# Nanobody swaps against a DUF721 domain-containing protein

The target is a DUF721 domain-containing protein from Comamonadaceae.

Target sequence: MKPRHQHQFSLLQASENNPSLAQLMARQKASSVRLQAIEGLIPPMLRPLVKGGPFEDGAWCLMLSNNTTAAKMRQLLPIFEEKLRACGLEVKSIRLKVNRQI

Starting nanobody, numbered sequentially along the chain: QVQLVETGGGLVQTGGSLRLSCKASGRTFSIYTMGWFRQAPGKERDFVAKITSSGGSTTYADSVKGRFTISRDNASNMVYLLMNNLKPEDTAVYYCAASYLDFFDDVNEGMYNYWGQGTQVTVSS

Backbone model:
């Protein structure tokens, strides 16, 4: 039986051979699908300042560029949670974390 | 998620008055900060006024202070712009806009999630 040479080592193939990498990629997908679901609730000018962070054990982190953006996003948390529940993407909590520059 | 429809535009003489209306349909109107913007031909869209979701706070552009009044009726899902002492420079398409944010100082149109199609106001000399 000939080896499957058409399967190159790719990021996807590496994740199948490393359970920790597969878990990381699943957490990233869980975060990105949630960000996509709520993106329309974010005012257009603020959308580039909001990034999806880790999703672990029902807690979802949003990464923000600065404290002013965080204050605005805090106002939106109840409608984010409502939207996520309506989409079948419910979370236990949303945490806001400001990215600091070094 | 919300649809906004402006009415009440038209032709008016200098010094006259108009009242613009914006009907919101869809999601509960009472959660939105509501604003009015206007765009003259060849110009960018400019802030006119905004009102918080409860109606407890209003903000106006300097060019309309004392002449225009924004108000809302959350029971009927309506926001209004009463325009008194109209001038030719008030000629524009007026847009109703909604934001999920309730407290912000920025007058930029990018702070608003939803927009109406606009209603024309023309002030003749």
């Amino acid at each position: 039986m000939k080896p499957r040479h058409q399967h190159q080592f790719s990021l996807l193939q590496a994740s199948e051979n490393n359970p920790s990498l597969a878990q990381l990629m699943a957490r990233q997908k869980a975060s990105s699908v949630r960000l996509q679901a709520i993106e329309g609730l974010i005012p257009p000018m603020l959308r580039p300042l909001v990034k999806g962070g880790p999703f672990e054990d029902g807690a979802w982190c949003l990464m923000l560029s600065n404290n002013t953006t965080a204050a605005k996003m805090r106002q939106l948390l109840p409608i984010f949670e409502e939207k996520l529940r309506a989409c079948g993407l419910e979370v236990k909590s949303i945490r806001l974390k400001v990215n600091r520059q070094i | 998620q919300v649809q906004l429809v402006e009415t009440g535009g038209g032709l008016v003489q200098t010094g006259g008055s108009l009242r613009l209306s914006c009907k919101a349909s869809g999601r509960t109107f009472s959660i939105y900060t509501m604003g009015w913007f206007r765009q003259a031909p060849g110009k960018e869209r400019d802030f006119v006024a905004k009102i918080t979701s409860s109606g407890g706070s209003t903000t106006y552009a300097d060019s309309v202070k004392g002449r225009f009044t924004i108000s809302r009726d959350n029971a009927s899902n309506m926001v209004y712009l009463l325009m008194n002492n109209l001038k030719p420079e008030d000629t524009a398409v007026y847009y109703c806009a909604a934001s999920y944010l309730d407290f912000f100082d920025d007058v930029n149109e990018g702070m608003y999630n939803y927009w109406g199609q606009g209603t024309q106001v023309t002030v003749s000399s």

All structures and binding outcomes here are computed predictions, not measurements.

## Ser99→Thr, Phe103→Asn and Met111→Leu

Ser99→Thr, Phe103→Asn and Met111→Leu, all in the binder's CDR3 loop, are together predicted to weaken binding. Position 99 only grazes target Pro43 with either side chain, and Leu111 keeps methionine's contacts with target Met45, Leu46 and Lys72. The visible loss is at 103: phenylalanine lies against target Gln75 and hydrogen-bonds to it through the backbone, whereas asparagine here makes no lasting contact. The starting nanobody remains the best design so far.

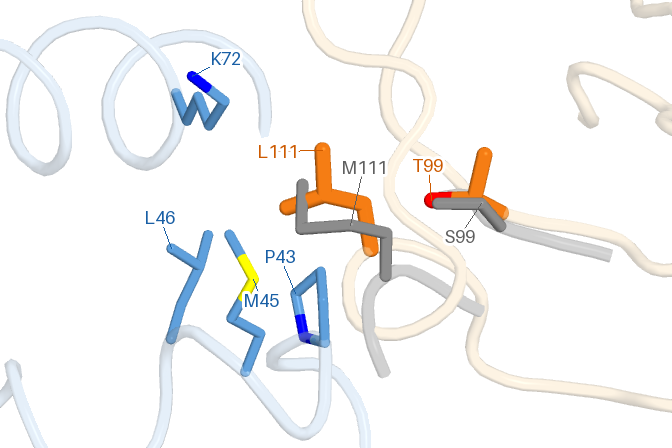
Met111→Leu and Ser99→Thr beside target Pro43, Met45, Leu46 and Lys72, with old side chains gray, new ones orange and target residues blue. In every panel, a dashed line is a polar contact in that particular model; the text follows the consensus of the predictions, so the two can differ.

## Thr52→Asn, Asp106→Ser and Met111→Trp

The calculation strongly disfavors Thr52→Asn in CDR2 combined with Asp106→Ser and Met111→Trp in CDR3. Position 52 stays clear of the target, but Ser106 gives up aspartate's contact with target Met45. Trp111 still reaches target Met45, Leu46 and Lys72, while binder Phe103 loses its backbone hydrogen bond to target Gln75. The bulky indole may displace the loop, though no swap can be singled out.

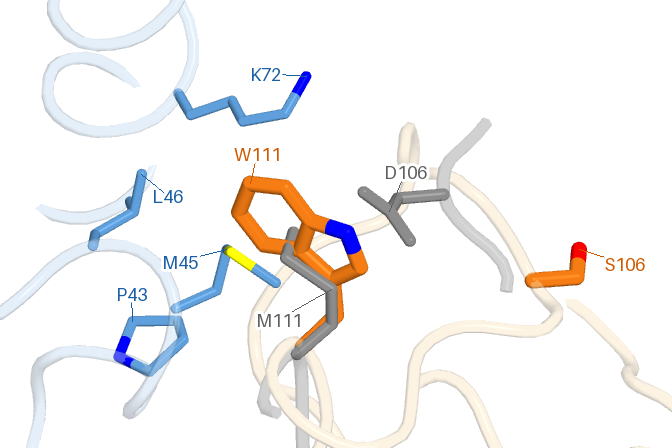
Met111→Trp and Asp106→Ser near target Pro43, Met45, Leu46 and Lys72.

## Phe103→Asn and Met111→Leu

Pairing Phe103→Asn with Met111→Leu is predicted to weaken binding greatly. The candidate cannot be placed reliably on the target, so its contacts are unknown. It differs from the first candidate only in retaining binder Ser99, which suggests that threonine there helps this combination.

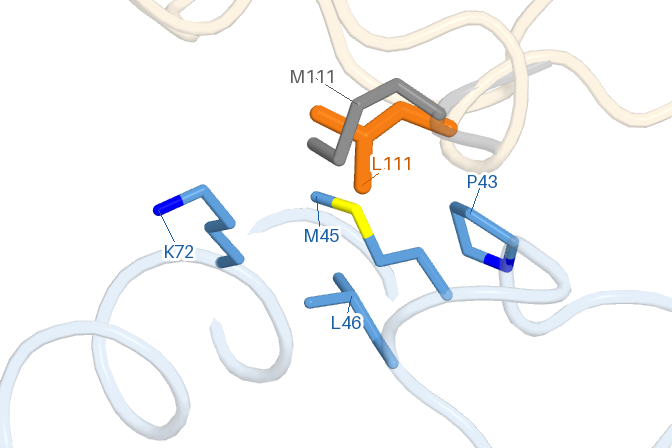
Met111→Leu, overlaid on the earlier design's pose, with target Pro43, Met45, Leu46 and Lys72.

## Asp102→Ser and Met111→Leu

Asp102→Ser with Met111→Leu is also heavily disfavored, and its position on the target is uncertain. Binder Asp102 hydrogen-bonds to target Gln75 through its backbone, which serine could do as well, so the earlier contacts offer no clear explanation.

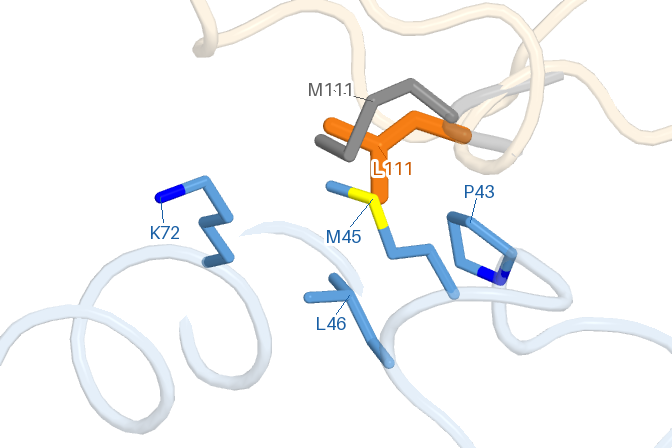
Met111→Leu, superimposed on the earlier pose, among target Pro43, Met45, Leu46 and Lys72.

## Phe103→Leu and Gly110→Phe

Much weaker binding is predicted for Phe103→Leu with Gly110→Phe. Phe110 preserves glycine's backbone-to-backbone hydrogen bond with target Met45 and adds side-chain contact there, and binder Tyr100 newly touches target Leu76. Leu103, however, loses both the hydrogen bond and the packing against target Gln75. The added hydrophobic contact apparently fails to compensate for that loss or for any strain from replacing a flexible glycine.

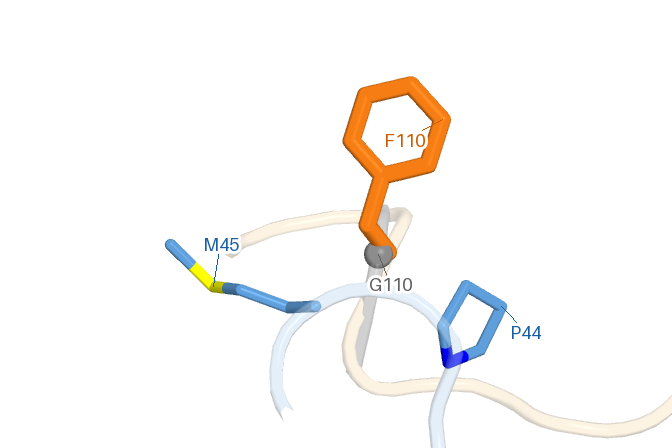
Gly110→Phe beside target Pro44 and Met45.

## Tyr100→Trp and Phe103→Ser

The CDR3 swaps Tyr100→Trp and Phe103→Ser are strongly disfavored by the calculation, and no dependable arrangement of the complex emerges. Binder Tyr100 normally rests on Leu41 and Ile79, hydrophobic residues from two helical stretches of the target. A larger ring may fit poorly there, but the simultaneous change next to target Gln75 could also be responsible.

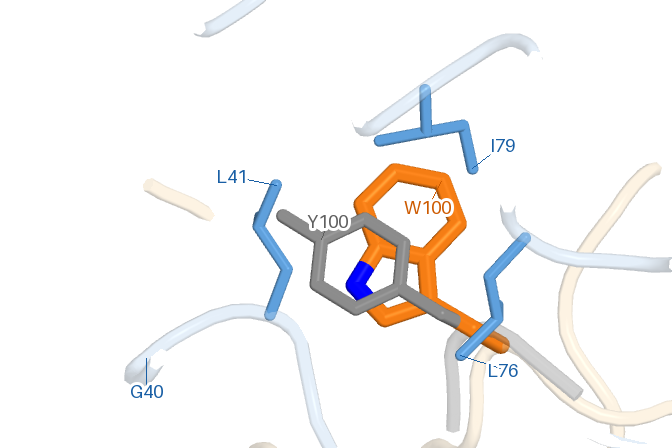
Tyr100→Trp with target Gly40, Leu41, Leu76 and Ile79.

## Leu101→Tyr and Asp106→Glu

Leu101→Tyr with Asp106→Glu is predicted to weaken binding sharply, leaving the docking uncertain. In the starting design, binder Leu101 nestles among target Pro43, Lys72, Gln75 and Leu76, a setting that plausibly suits a compact aliphatic group better than a long phenol. Glutamate also lengthens the side chain that meets target Met45, so the cause remains open.

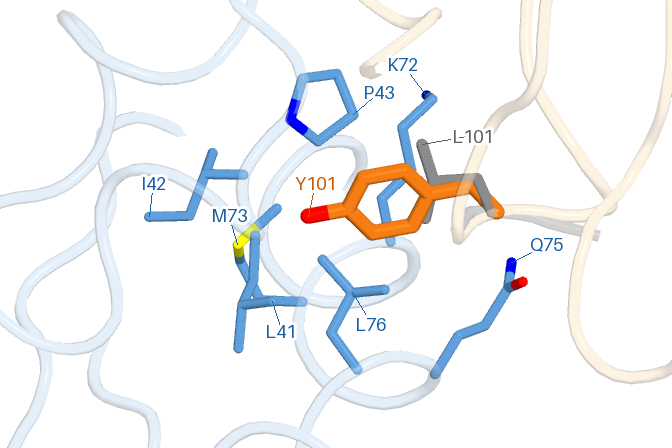
Leu101→Tyr, overlaid on the earlier pose, amid target residues including Pro43, Lys72, Gln75 and Leu76.

## Ser99→Thr and Met111→Leu

Ser99→Thr with Met111→Leu is predicted to strengthen binding, and this candidate becomes the best design so far. Thr99 still just brushes target Pro43, and Leu111 still meets target Met45, Leu46 and Lys72. The gains lie elsewhere: binder Tyr100 reaches target Leu76, and binder Asp106 forms a salt bridge with target Lys72. The branched replacements may settle the loop more snugly.

Only position 103 separates this candidate from the first, so Phe103→Asn is costly in this background.

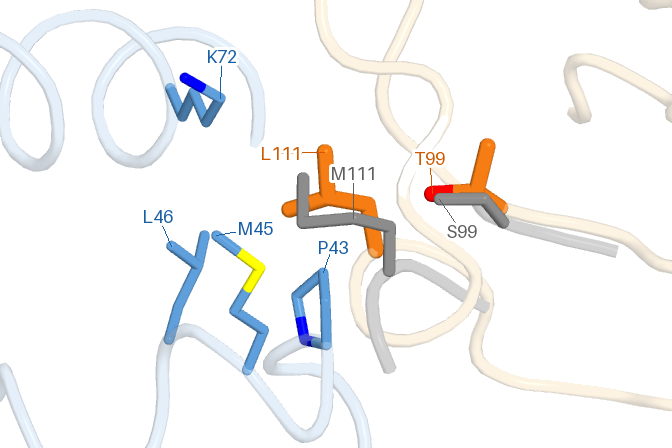
Met111→Leu and Ser99→Thr next to target Pro43, Met45, Leu46 and Lys72.

## Phe103→Met and Asn108→Gly

With Thr99 and Leu111 carried forward, the CDR3 swaps Phe103→Met and Asn108→Gly are disfavored. Met103 keeps the backbone hydrogen bond to target Gln75 but not the ring's packing. Glycine has no side chain to replace Asn108 against target Met45, and binder Tyr100 withdraws from target Leu76. A generally thinner interface is the likely cost.

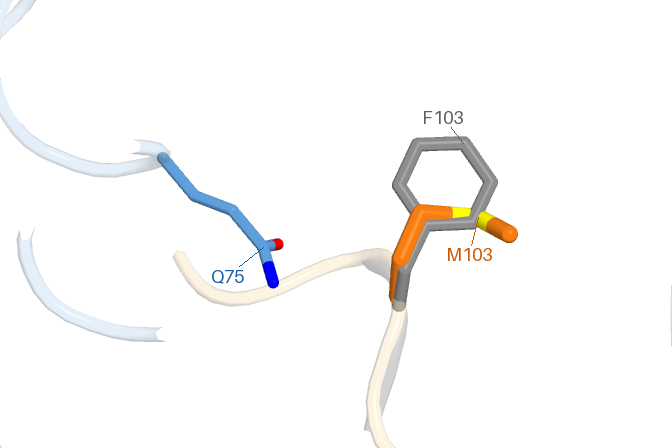
Phe103→Met beside target Gln75.

## Tyr100→Trp and Leu101→Gln

Predicted binding falls steeply with Tyr100→Trp and Leu101→Gln, and the binder finds no well-defined position. The original pair covers target Leu41, Pro43, Leu76 and Ile79, with Leu101 also touching target Lys72 and Gln75. Enlarging one residue while making its neighbor polar probably spoils the match to this largely hydrophobic surface.

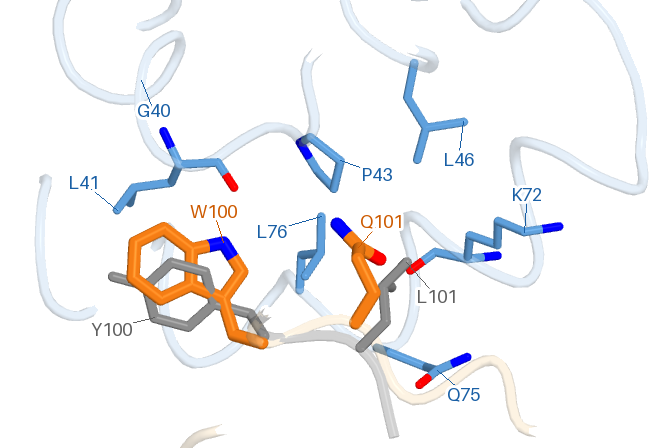
Tyr100→Trp and Leu101→Gln, set onto the earlier pose, near target Leu41, Pro43, Lys72, Gln75 and Leu76.

## Tyr32→Leu and Ser54→Lys

The calculation favors Tyr32→Leu in CDR1 together with Ser54→Lys in CDR2, giving a new best design so far. Neither position touches the target consistently, before or after, so the effect is presumably indirect. Binder Asn113, already hydrogen-bonded to the backbone of target Gly40 and Leu41, now also reaches that of Ile42.

Meanwhile, binder Tyr100 leaves target Leu76, and the salt bridge from binder Asp106 to target Lys72 disappears. Both contacts therefore seem dispensable.

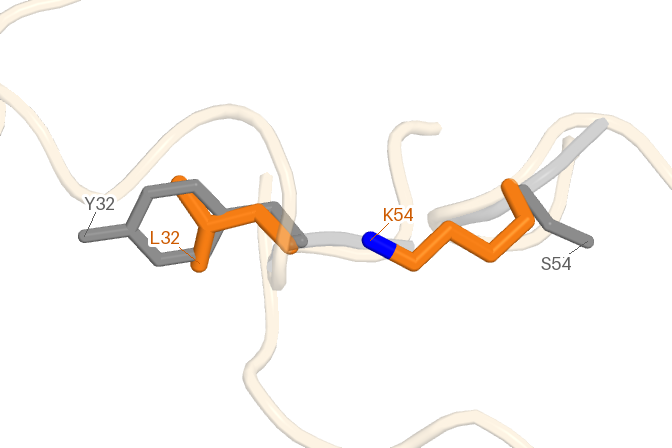
Tyr32→Leu and Ser54→Lys, with no target residue close enough to be drawn.

## Asp102→Phe and Phe103→Thr

On the design now carrying Leu32 and Lys54, Asp102→Phe with Phe103→Thr leaves predicted binding essentially unchanged and is not kept. Both positions retain their backbone hydrogen bonds to target Gln75, and the aromatic contact with that residue simply moves from 103 to 102. Such tolerance makes sense for bonds formed by the main chain.

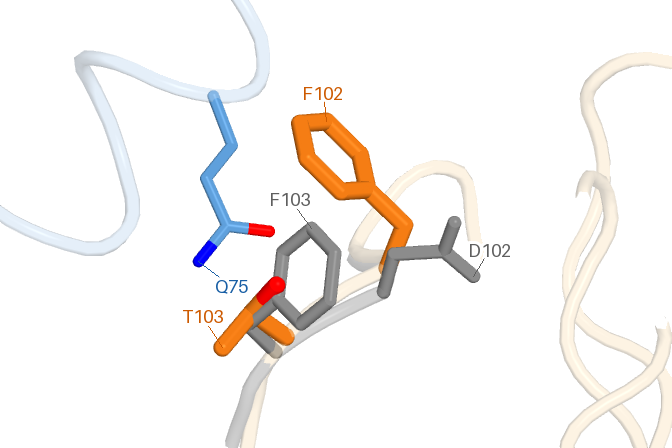
Asp102→Phe and Phe103→Thr around target Gln75.

## Leu111→Arg and Asn113→Gly

Leu111→Arg and Asn113→Gly, both in CDR3, are predicted to weaken binding severely, with no trustworthy placement on the target. Arginine brings a positive charge to a site formed by hydrophobic target Met45 and Leu46 and positively charged Lys72. Glycine removes the amide that bonds to the target backbone from Gly40 to Ile42. Either change could account for the result.

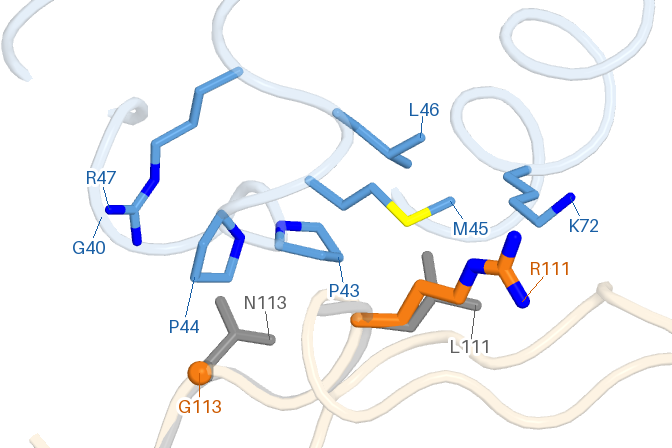
Asn113→Gly and Leu111→Arg, overlaid on the earlier pose, with target residues including Gly40, Met45, Leu46 and Lys72.

## Asp102→Gly and Gly110→Trp

The candidate bearing Asp102→Gly and Gly110→Trp is strongly disfavored, and its binding geometry is unresolved. Both original residues bond through their backbones, Asp102 to target Gln75 and Gly110 to target Met45. Extra flexibility at 102 or bulk at 110 might disturb the loop shape these bonds require.

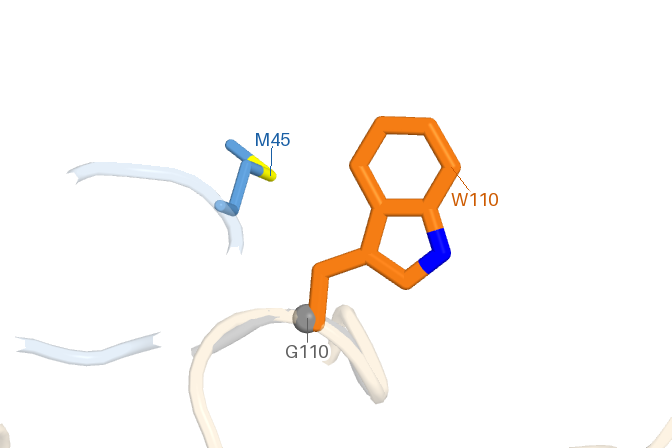
Gly110→Trp, superimposed on the earlier pose, beside target Met45.

## Asp106→Tyr, Leu111→Val and Asn113→Thr

A large loss in predicted binding follows Asp106→Tyr, Leu111→Val and Asn113→Thr, and the complex cannot be modelled with confidence. By now binder Asp106 only skims target Met45, whereas the other two positions are closely engaged. Valine may be too short to span target Met45, Leu46 and Lys72, and threonine may not reach the backbone groups that asparagine binds.

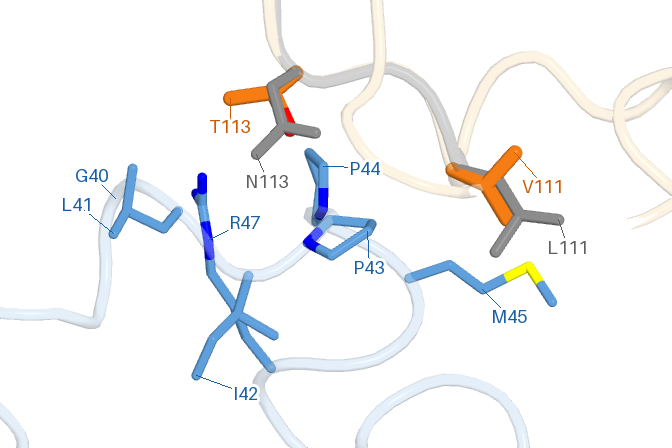
Asn113→Thr and Leu111→Val, placed on the earlier pose, along target Gly40 to Met45 and Arg47.

## Tyr100→Lys and Tyr112→Ile

The calculation weighs heavily against Tyr100→Lys with Tyr112→Ile and yields no reliable docking. Lysine replaces the ring lying on target Leu41 and Ile79 with a flexible, charged chain, probably a poor partner for them. Binder Tyr112 has only a glancing contact with target Pro44, although it could help support CDR3.

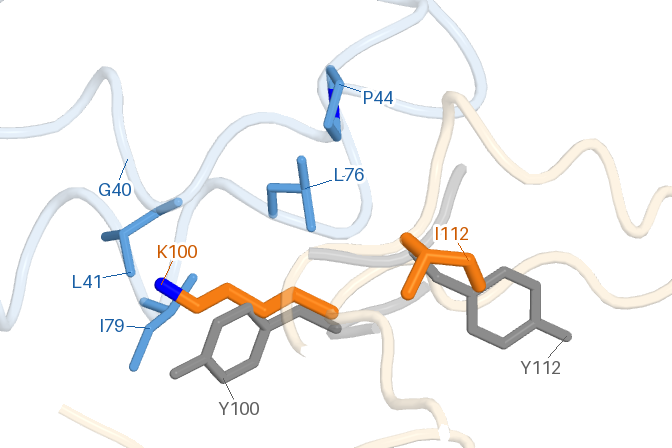
Tyr100→Lys and Tyr112→Ile, overlaid on the earlier pose, with target Gly40, Leu41, Pro44, Leu76 and Ile79.

## Tyr100→His and Leu111→Gln

Tyr100→His with Leu111→Gln is predicted to weaken binding substantially. The smaller His100 still touches target Ile79 but loses Leu41. Gln111 holds on to target Met45 but loses Leu46 and Lys72. Both replacements are more polar and cover less of the target, consistent with a need for well-fitted hydrophobic surface at these positions.

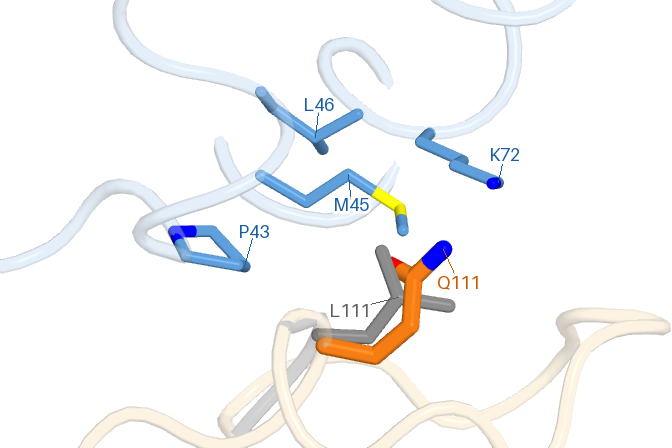
Leu111→Gln near target Pro43, Met45, Leu46 and Lys72.

## Asp102→Gln, Phe103→Asn and Val107→Pro

The CDR3 swaps Asp102→Gln, Phe103→Asn and Val107→Pro are favored by the calculation and are kept. Gln102 and Asn103 both maintain backbone hydrogen bonds to target Gln75, although the phenyl ring's packing is gone. Position 107 makes no persistent target contact as valine or proline.

No new contact explains the gain. Proline may stiffen the loop, but its contribution is not isolated. Asn103 lost hold of target Gln75 in the first candidate and keeps it here, so its effect appears to depend on the surrounding sequence.

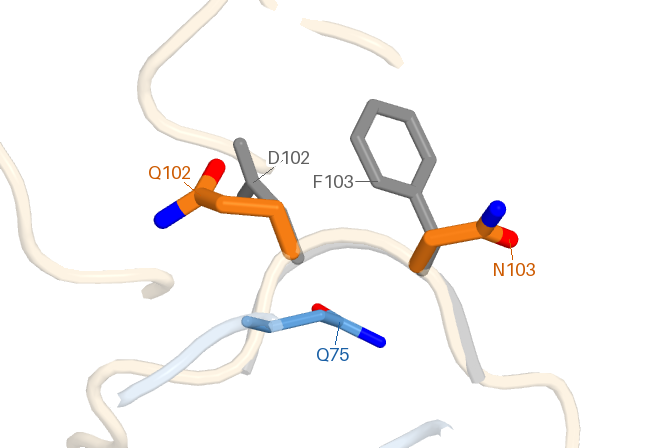
Phe103→Asn and Asp102→Gln beside target Gln75.

## The resulting design and what the target wants

The best design overall carries Tyr32→Leu, Ser54→Lys, Ser99→Thr, Asp102→Gln, Phe103→Asn, Val107→Pro and Met111→Leu. It is predicted to bind much more strongly than the starting nanobody, through a confidently modelled interface.

Final sequence: QVQLVETGGGLVQTGGSLRLSCKASGRTFSILTMGWFRQAPGKERDFVAKITSKGGSTTYADSVKGRFTISRDNASNMVYLLMNNLKPEDTAVYYCAATYLQNFDDPNEGLYNYWGQGTQVTVSS

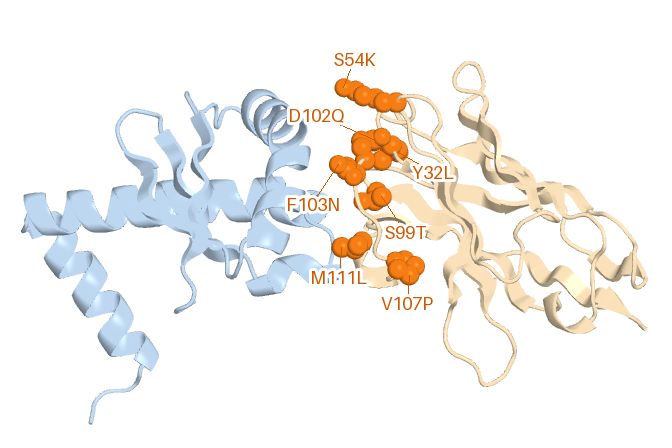
The whole final complex, with the target pale blue, the binder pale orange and side chains that differ from the start as orange spheres.

The predictions favor an interface carried by CDR3, with closely fitted hydrophobic side chains. These are binder Tyr100 on target Leu41 and Ile79, binder Leu101 among target Pro43, Lys72, Gln75 and Leu76, and binder Leu111 against target Met45, Leu46 and Lys72.

They also favor polar contacts involving backbone atoms. Binder Asn113 bonds to the target backbone from Gly40 to Ile42, and binder Gly110 pairs with the backbone of target Met45, whose neighbors include binder Asn108. Binder positions 102 and 103 accept several side chains in suitable combinations, with their main-chain bonds to target Gln75 intact.

The calculations argue against larger rings or more polar residues at binder positions 100, 101 and 111, a shorter side chain at 111, bulk at 110, replacement of Asn113, and changes that release target Gln75. Because every candidate combines swaps, these cautions are inferences. The favored changes largely preserve the central contacts while altering residues around them.